Minibinder mutants against the VapC endonuclease

The target is the tRNA(fMet)-specific endonuclease VapC from the Bacteroidota/Chlorobiota group, and the binder is a 68-residue minibinder.

Target sequence: MNRSLIDTDILSYFFKGIPSVGSGFQKYLKEYNQIEISIISVYEIRSGLFAKGALKQLAEFERFLLGCNVIPLSDQSVQISAEIYGKLKKEGQRLDDIDLLVAGIALENGFSLVTNNLKHFSRIPGLSVENWNS

Starting binder sequence, the first baseline: SPERQRRLEEFLRELKRLRNPSNAEIAELIVELGFEPRDFLPIFVELRQEGYSVDTLFDIQDEFLDRI

Modelled complex:
């Protein structure tokens, strides 16, 4: 399997104990030493936990992050995301800014994207997508 | 890595032989099998699949880190 960027929804399903997602992580970690998550997913999880006042869960998430490879948003990722935005807009299509930035990070680093939102990401040329929640 | 996968399989076999192990007993097994701190993510995933709560997994990690 390819090195992969793990999207926010997949991480959330893992913490909820969804068995098929856990099996996906098991299979992935047979081949690779770490999981890769984007700084965008870190933001989404942190902000959601802050909004709920879930301070214990926030501390647990921060400890989990120490075992992860957190992939930054670089200028090149932003360039790729902007080019996708322009292409989709010319075709009369839209994708959320968050999804565009995640896709840009995955493409810059040559990662497949693991997400439960295949419909949104399947429209991005050159991006391989998988869903471990099935 | 094949070596890490073999250790994880041995960990799971030994875990199943223990009857209702404490967090400290699980941590001792992790040390005994030669895992290092960087290996805790795959251990976390395996224990999660065995039904351990997230809170328990972090307690086991603390026990493991105290022993090394």
């Amino acid at each position: 399997m390819n090195r992969s960027l793990i999207d926010t929804d997949i991480l959330s399903y893992f913490f909820k104990g969804i068995p098929s997602v856990g099996s996906g992580f098991q299979k992935y970690l047979k081949e690779y030493n770490q999981i890769e998550i984007s700084i965008i997913s870190v933001y989404e999880i942190r902000s959601g936990l802050f909004a709920k006042g879930a301070l214990k869960q926030l501390a647990e998430f921060e400890r989990f992050l120490l075992g992860c490879n957190v992939i930054p948003l670089s200028d090149q990722s932003v360039q790729i995301s902007a080019e996708i935005y322009g292409k989709l807009k010319k075709e009369g299509q839209r994708l959320d800014d968050i999804d565009l930035l995640v896709a840009g990070i995955a493409l810059e680093n040559g990662f497949s994207l693991v997400t439960n939102n295949l419909k949104h990401f399947s429209r991005i040329p050159g991006l391989s997508v998988e869903n471990w929640n099935s | 890595s094949p070596e890490r996968q073999r250790r994880l399989e041995e960990f799971l076999r030994e875990l199943k032989r223990l009857r209702n192990p404490s967090n400290a007993e699980i941590a001792e097994l992790i040390v005994e099998l030669g895992f290092e701190p960087r290996d805790f993510l795959p251990i976390f995933v395996e224990l999660r699949q065995e039904g351990y709560s997230v809170d328990t997994l972090f307690d086991i990690q603390d026990e493991f880190l105290d022993r090394i």

The structures, and the effect of every mutation on binding, are computed by a structure prediction model; nothing here is measured.

The first mutant carries F58Y. F58 sits on helix 4 of the binder, where its ring lies against the target's E60 and R63. F58Y, effect: predicted neutral for binding, so the baseline keeps F58. Y58 stays against E60 and R63, and its side chain adds hydrogen bonds to the backbone of the target's E60 and F64. Binder V54 also comes into contact with E60. The ring is kept, and the new hydrogen bonds may only repay the cost of burying a polar hydroxyl.

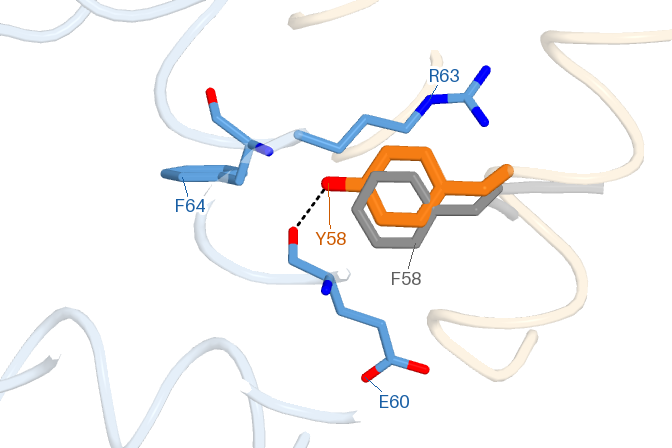
Close-up of F58Y, with the old side chain in gray, the new one in orange and the target's E60, R63 and F64 in blue. The close-ups each come from a single predicted structure, whose polar contacts are dashed; the text follows the consensus of the predictions, so the two can differ.

The next mutant is R48D. R48 is on helix 3, where its long side chain covers the target's F14 and hydrogen-bonds to the backbone of F15. Compared with the baseline, R48D is predicted to reduce affinity for the target, and R48 stays. The model doesn't settle on a reliable placement for the mutant, so no new contacts can be read. A likely reason is size: aspartate is much shorter than arginine and is poorly suited to covering F14 while also reaching the F15 backbone.

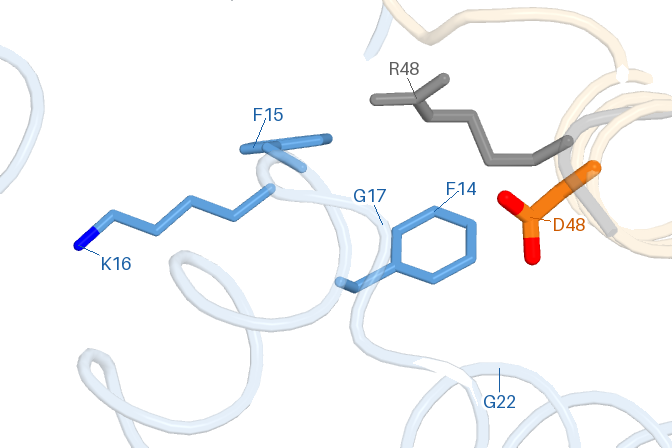
Close-up of R48D, with the target's F14, F15, K16, G17 and G22.

Q5N changes helix 1, at the edge of the interface. Q5 rests against the target's K30 without a hydrogen bond. Following Q5N, predicted binding is enhanced, and N5 is carried forward into the new baseline. N5 gives up the contact with the K30 side chain, and its own side chain hydrogen-bonds to the K30 backbone instead. The shorter amide probably suits this spot because it trades a loose contact for a specific polar one.

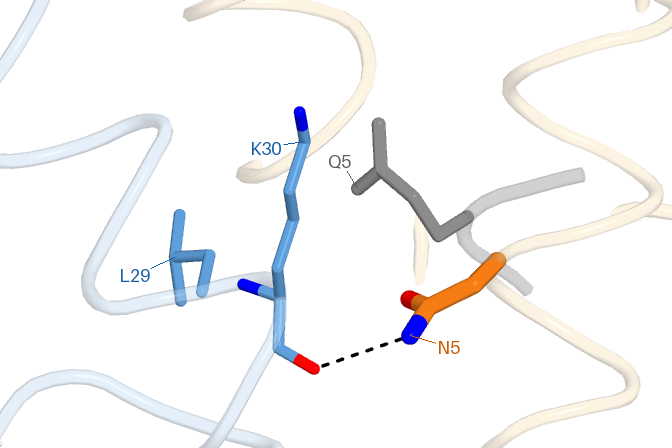
Close-up of Q5N, with the target's L29 and K30.

R48F returns to helix 3. In the current baseline, R48 covers F14 and hydrogen-bonds to the backbone of both F15 and K16 on the target. R48F, predicted call: worse, so the arginine stays. F48 moves onto the target's G17, P19 and G22, a reasonable surface for an aromatic ring. However, the hydrogen bonds to F15 and K16 are gone, and neighbouring Q49 loses its contact with G22. Q61 gains a hydrogen bond to the R63 backbone. The likely reason is that the added greasy contact doesn't pay for the lost polar ones.

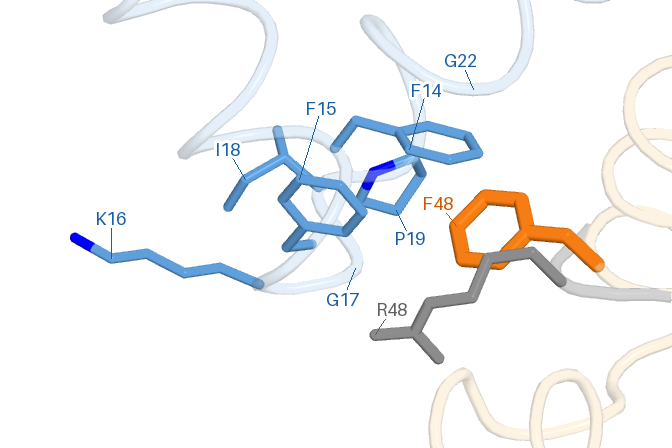
Close-up of R48F, with the target's F14, F15, K16, G17, I18, P19 and G22.

V54S is on helix 4, where V54 presses a small branched side chain against the target's F15. V54S, effect: predicted unfavorable for binding, and V54 is kept. S54 makes only marginal contact with F15. Serine is smaller and more polar than valine, so it probably leaves the aromatic ring poorly covered.

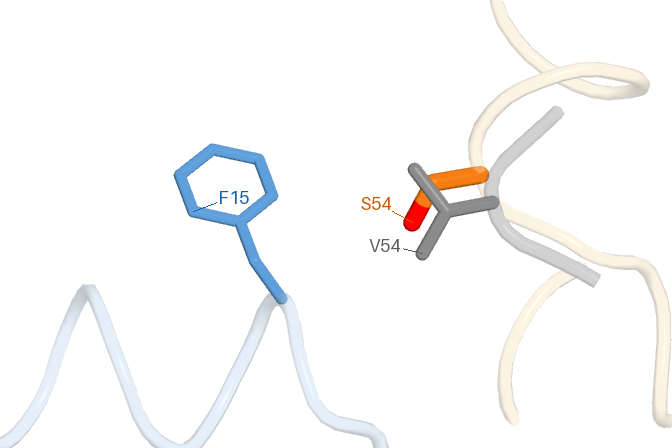
Close-up of V54S, with the target's F15.

Q49M changes helix 3 next to R48. Q49 lies over the target's G22 and Q26 and hydrogen-bonds to S23 and Q26. Compared with the baseline, Q49M is predicted to preserve affinity for the target, and Q49 remains in place. M49 contacts G22 and S23 but makes no hydrogen bonds. Methionine is similar in length to glutamine, so its greasy contact probably makes up for the lost polar ones.

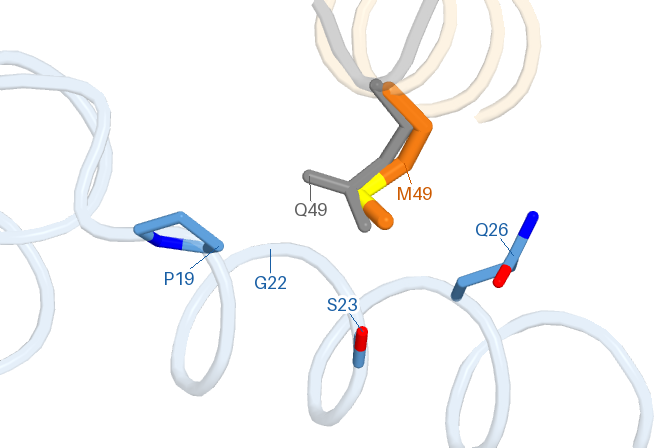
Close-up of Q49M, with the target's P19, G22, S23 and Q26.

The next mutant combines R48Q, V54P and Q61R. R48 covers F14 and hydrogen-bonds to the backbone of F15 and K16, V54 sits against F15, and Q61, on helix 4, only grazes R63. Following the three mutations, predicted binding is strongly reduced, and none is kept. The complex is no longer placed with confidence, so there are no new contacts to compare. Proline within a helix and a second arginine brought near the target's R63 are both plausible problems, but the triple mutant can't say which mutation matters most.

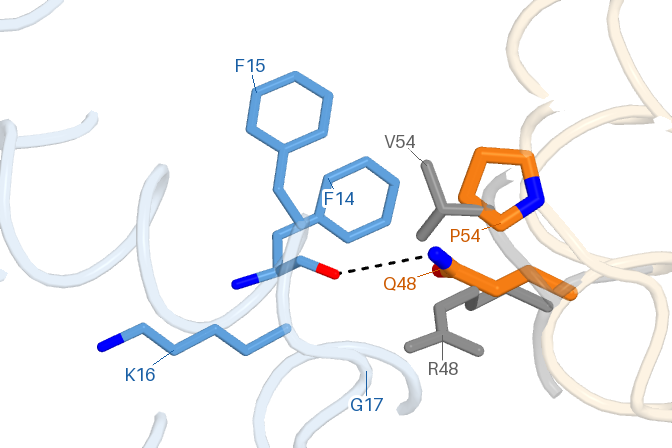
Close-up of R48Q and V54P, with the target's F14, F15, K16 and G17.

D62Y is near the end of helix 4, where D62 forms a salt bridge with the target's R63. D62Y, predicted call: better, and Y62 joins the baseline. This is despite the loss of the salt bridge, since Y62 has only slight contact with R63. Q61 gains a hydrogen bond to the R63 backbone, while Q49 loses its hydrogen bond to S23. These contacts don't explain the improvement well. At most they suggest that the salt bridge was worth little.

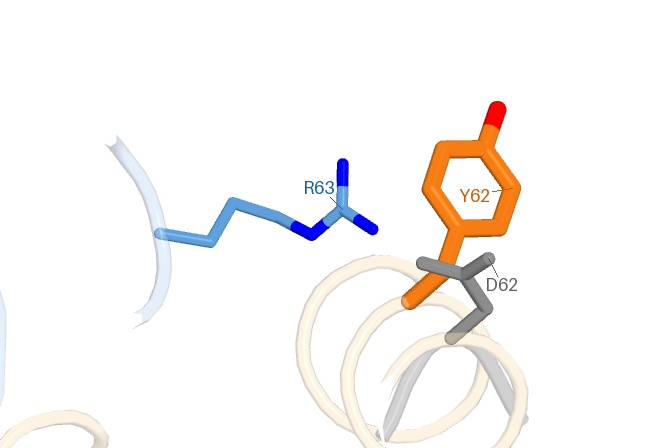
Close-up of D62Y, with the target's R63.

L65T lies one helical turn further along helix 4. L65 rests its greasy side chain on the target's R63. L65T, effect: predicted strongly unfavorable for binding, and L65 is retained. T65 has no lasting contact with the target. Threonine is shorter and more polar, which probably explains the lost contact, though a drop this large seems more than one contact would account for.

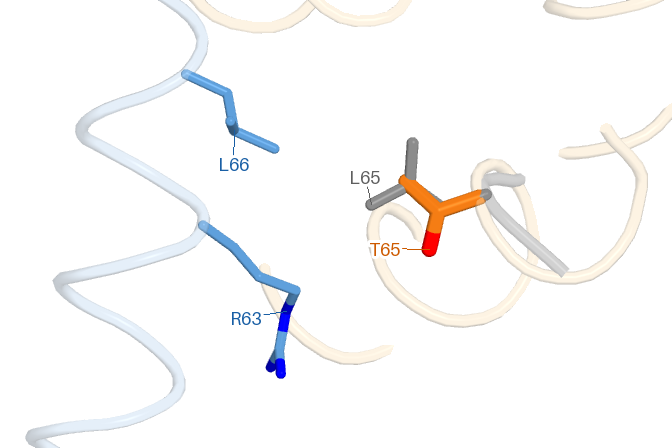
Close-up of L65T, with the target's R63 and L66.

The next mutant joins L41Y, Q49L and D55E. L41, on helix 3, fills a greasy patch made by the target's L29, I35, F64 and G67. Q49 covers G22 and Q26 and hydrogen-bonds to Q26, while D55, on helix 4, sits close to E60, which has the same charge. Compared with the baseline, this mutant is predicted to reduce affinity for the target by a large margin, so all three original residues stay. The model finds no dependable placement. A bulkier, more polar tyrosine may fit the L41 patch badly, and D55E keeps the negative charge near E60, but the contributions can't be separated.

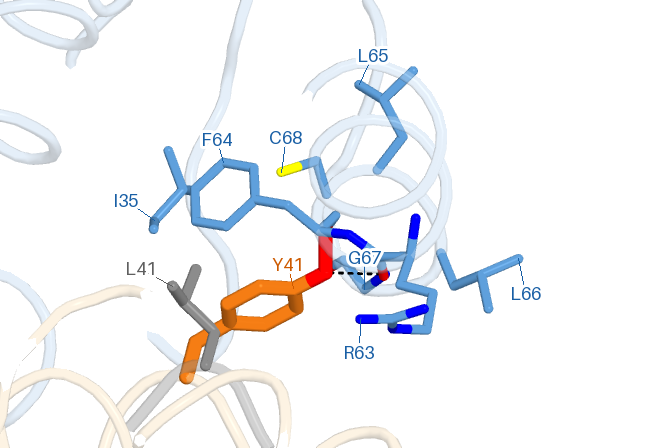
Close-up of L41Y, with the target's I35, R63, F64, L65, L66, G67 and C68.

S1L, E46R and Q61Y are also made together. The backbone of S1, in the loop at the start of the binder, hydrogen-bonds to the target's N33. E46, on helix 3, hydrogen-bonds to Q26 and lies against it, and Q61 rests on R63 and hydrogen-bonds to its backbone. Following these mutations, predicted binding is strongly reduced, and the baseline is unchanged. Again the model is unsure where the binder sits. Replacing Q61 removes an amide that was bonded to the R63 backbone, which may contribute, but no single mutation can be blamed.

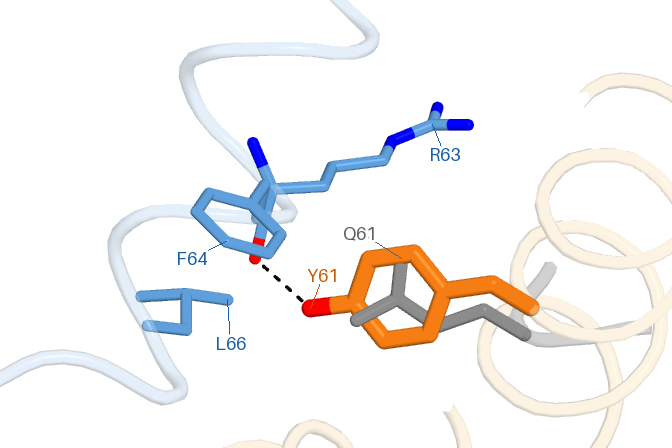
Close-up of Q61Y, with the target's R63, F64 and L66.

Q49P returns to helix 3, where Q49 covers the target's G22 and Q26 and hydrogen-bonds to Q26. Q49P, predicted call: better, and P49 enters the baseline. P49 itself makes no steady contact with the target. Around it, L41 reaches F14, and R48 shifts its hydrogen bond from the F15 backbone to that of G17, which it also touches. V45 loses F25, and F58 loses F64. Proline usually disturbs a helix, so the gain is surprising, and the contacts offer no clear reason for it.

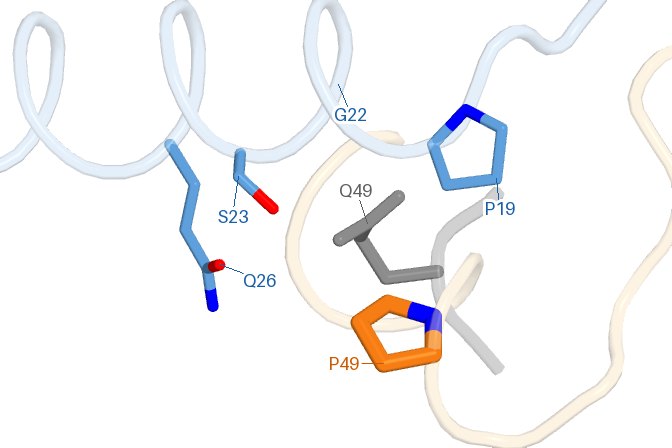
Close-up of Q49P, with the target's P19, G22, S23 and Q26.

R19P is in a loop where R19 has no steady contact with the target. R19P, effect: predicted neutral for binding, and R19 stays. P19 doesn't touch the target either, which fits a position outside the interface.

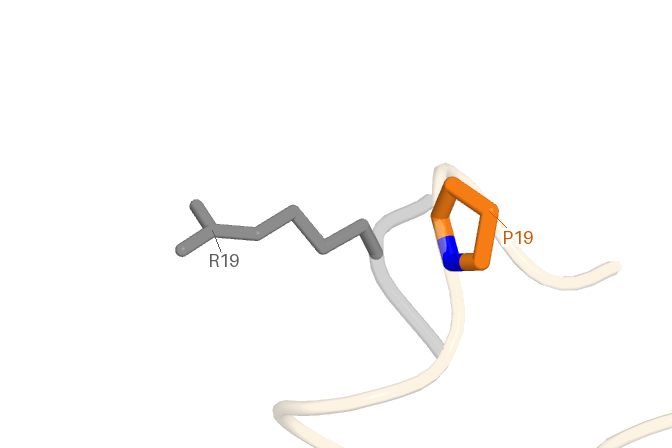
Close-up of R19P, with no target residue near enough to be drawn.

R48F is tried again, now beside P49. In this baseline, R48 touches the target's G17 and hydrogen-bonds to its backbone. Compared with the baseline, R48F is predicted to reduce affinity for the target, and R48 is kept. F48 still touches G17 but can't make the hydrogen bond. V45 regains F25, while E46 loses its contact with Q26. As with the earlier R48F, the lost polar contact probably outweighs what the ring adds.

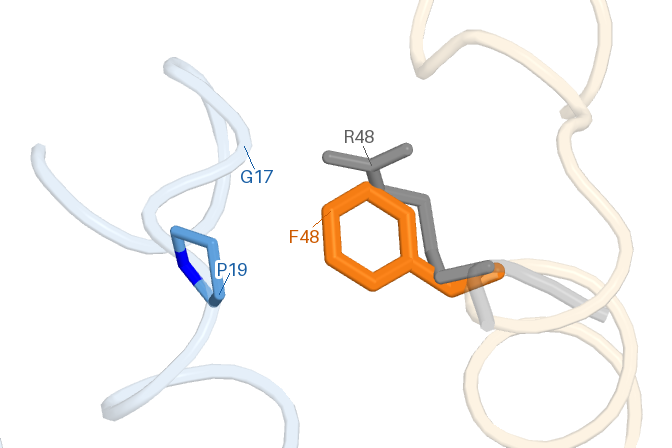
Close-up of R48F beside P49, with the target's G17 and P19.

The next mutant carries D39E, R48F and P49M, all on helix 3. Neither D39 nor P49 has steady contact with the target, while R48 touches G17 and hydrogen-bonds to its backbone. Following the three mutations, predicted binding is enhanced, and all three are carried forward. F48 now covers F14, G17, P19 and G22, M49 lies on G22, S23 and Q26, and E39 only just touches N33. V45 regains F25 and F58 regains F64, while R4 loses its hydrogen bonds to the backbone of Y32 and N33. F48 and M49 probably form a broader greasy surface together. R48F alone is predicted to be worse on this same baseline, so the gain depends on its partners, though their shares remain unknown.

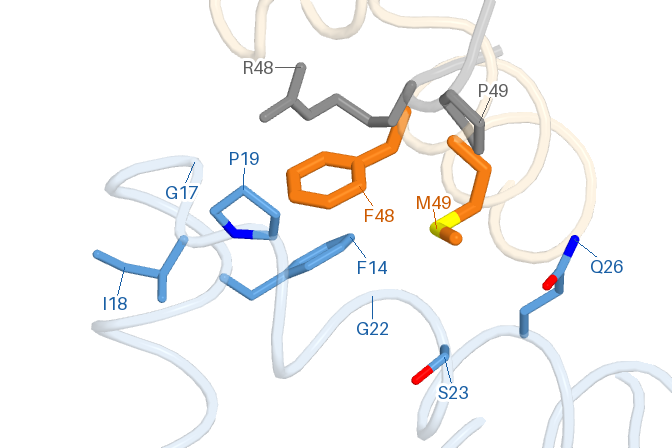
Close-up of R48F and P49M, with the target's F14, G17, I18, P19, G22, S23 and Q26.

F58I changes helix 4, where F58 now lies against the target's F15, E60 and F64. F58I, predicted call: worse, and F58 stays. I58 touches E60 and R63 but loses F15 and F64, and F48 loses G17, P19 and G22. New contacts from N5 to K30, L41 to Q34 and F44 to F64 don't make up for this. Isoleucine is greasy but has no aromatic ring, so it is probably a poorer partner for the two phenylalanines.

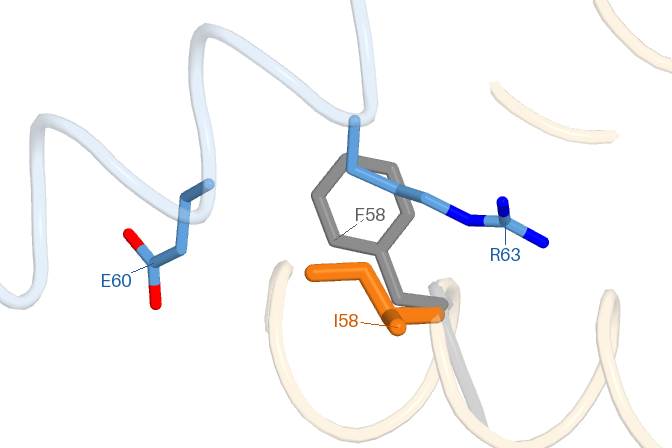
Close-up of F58I, the old binder laid onto the new pose, with the target's E60 and R63.

The best design overall is the mutant that brought in D39E, R48F and P49M, on top of Q5N and D62Y. Its predicted binding is far better than that of the starting design, and its interface is modelled with confidence.

Final binder sequence: SPERNRRLEEFLRELKRLRNPSNAEIAELIVELGFEPREFLPIFVELFMEGYSVDTLFDIQYEFLDRI

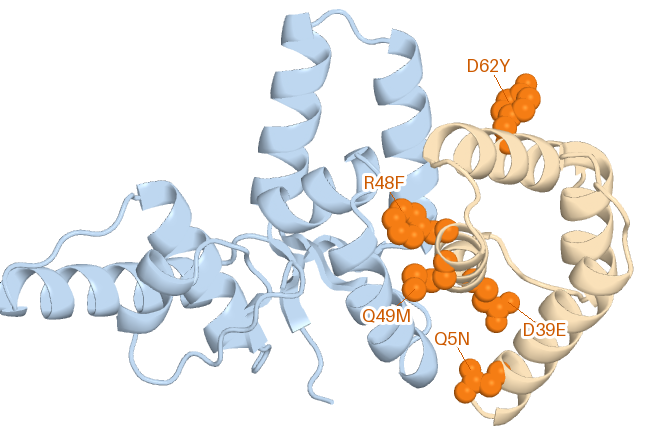
The whole final complex, with the target in pale blue, the binder in pale orange and the side chains that differ from the start as orange spheres.

For this target, the predictions favor a greasy core on helices 3 and 4. L41, F44 and V45 cover the target's F14, F25, L29, I35 and F64, and L41 was changed only within a failed triple mutant. Position 54 needs a greasy side chain against F15, since serine is predicted to be worse. Position 58 needs an aromatic ring: tyrosine matches phenylalanine, while isoleucine falls short. Position 65 should stay leucine rather than threonine.

Positions 48 and 49 are best chosen together. Arginine at 48 beats phenylalanine when 49 is glutamine or proline, but phenylalanine appears in the best design beside M49, with D39E also present. Aspartate at 48 is best avoided.

At the edges, the predictions favor asparagine at 5, bonded to the K30 backbone, and tyrosine over aspartate at 62, even without a salt bridge to R63. Q61 is worth keeping for its hydrogen bond to the R63 backbone, although its replacements were tested only in combinations. D55 and D59 remain close to the like-charged E60, a possible weakness that no single mutation has tested.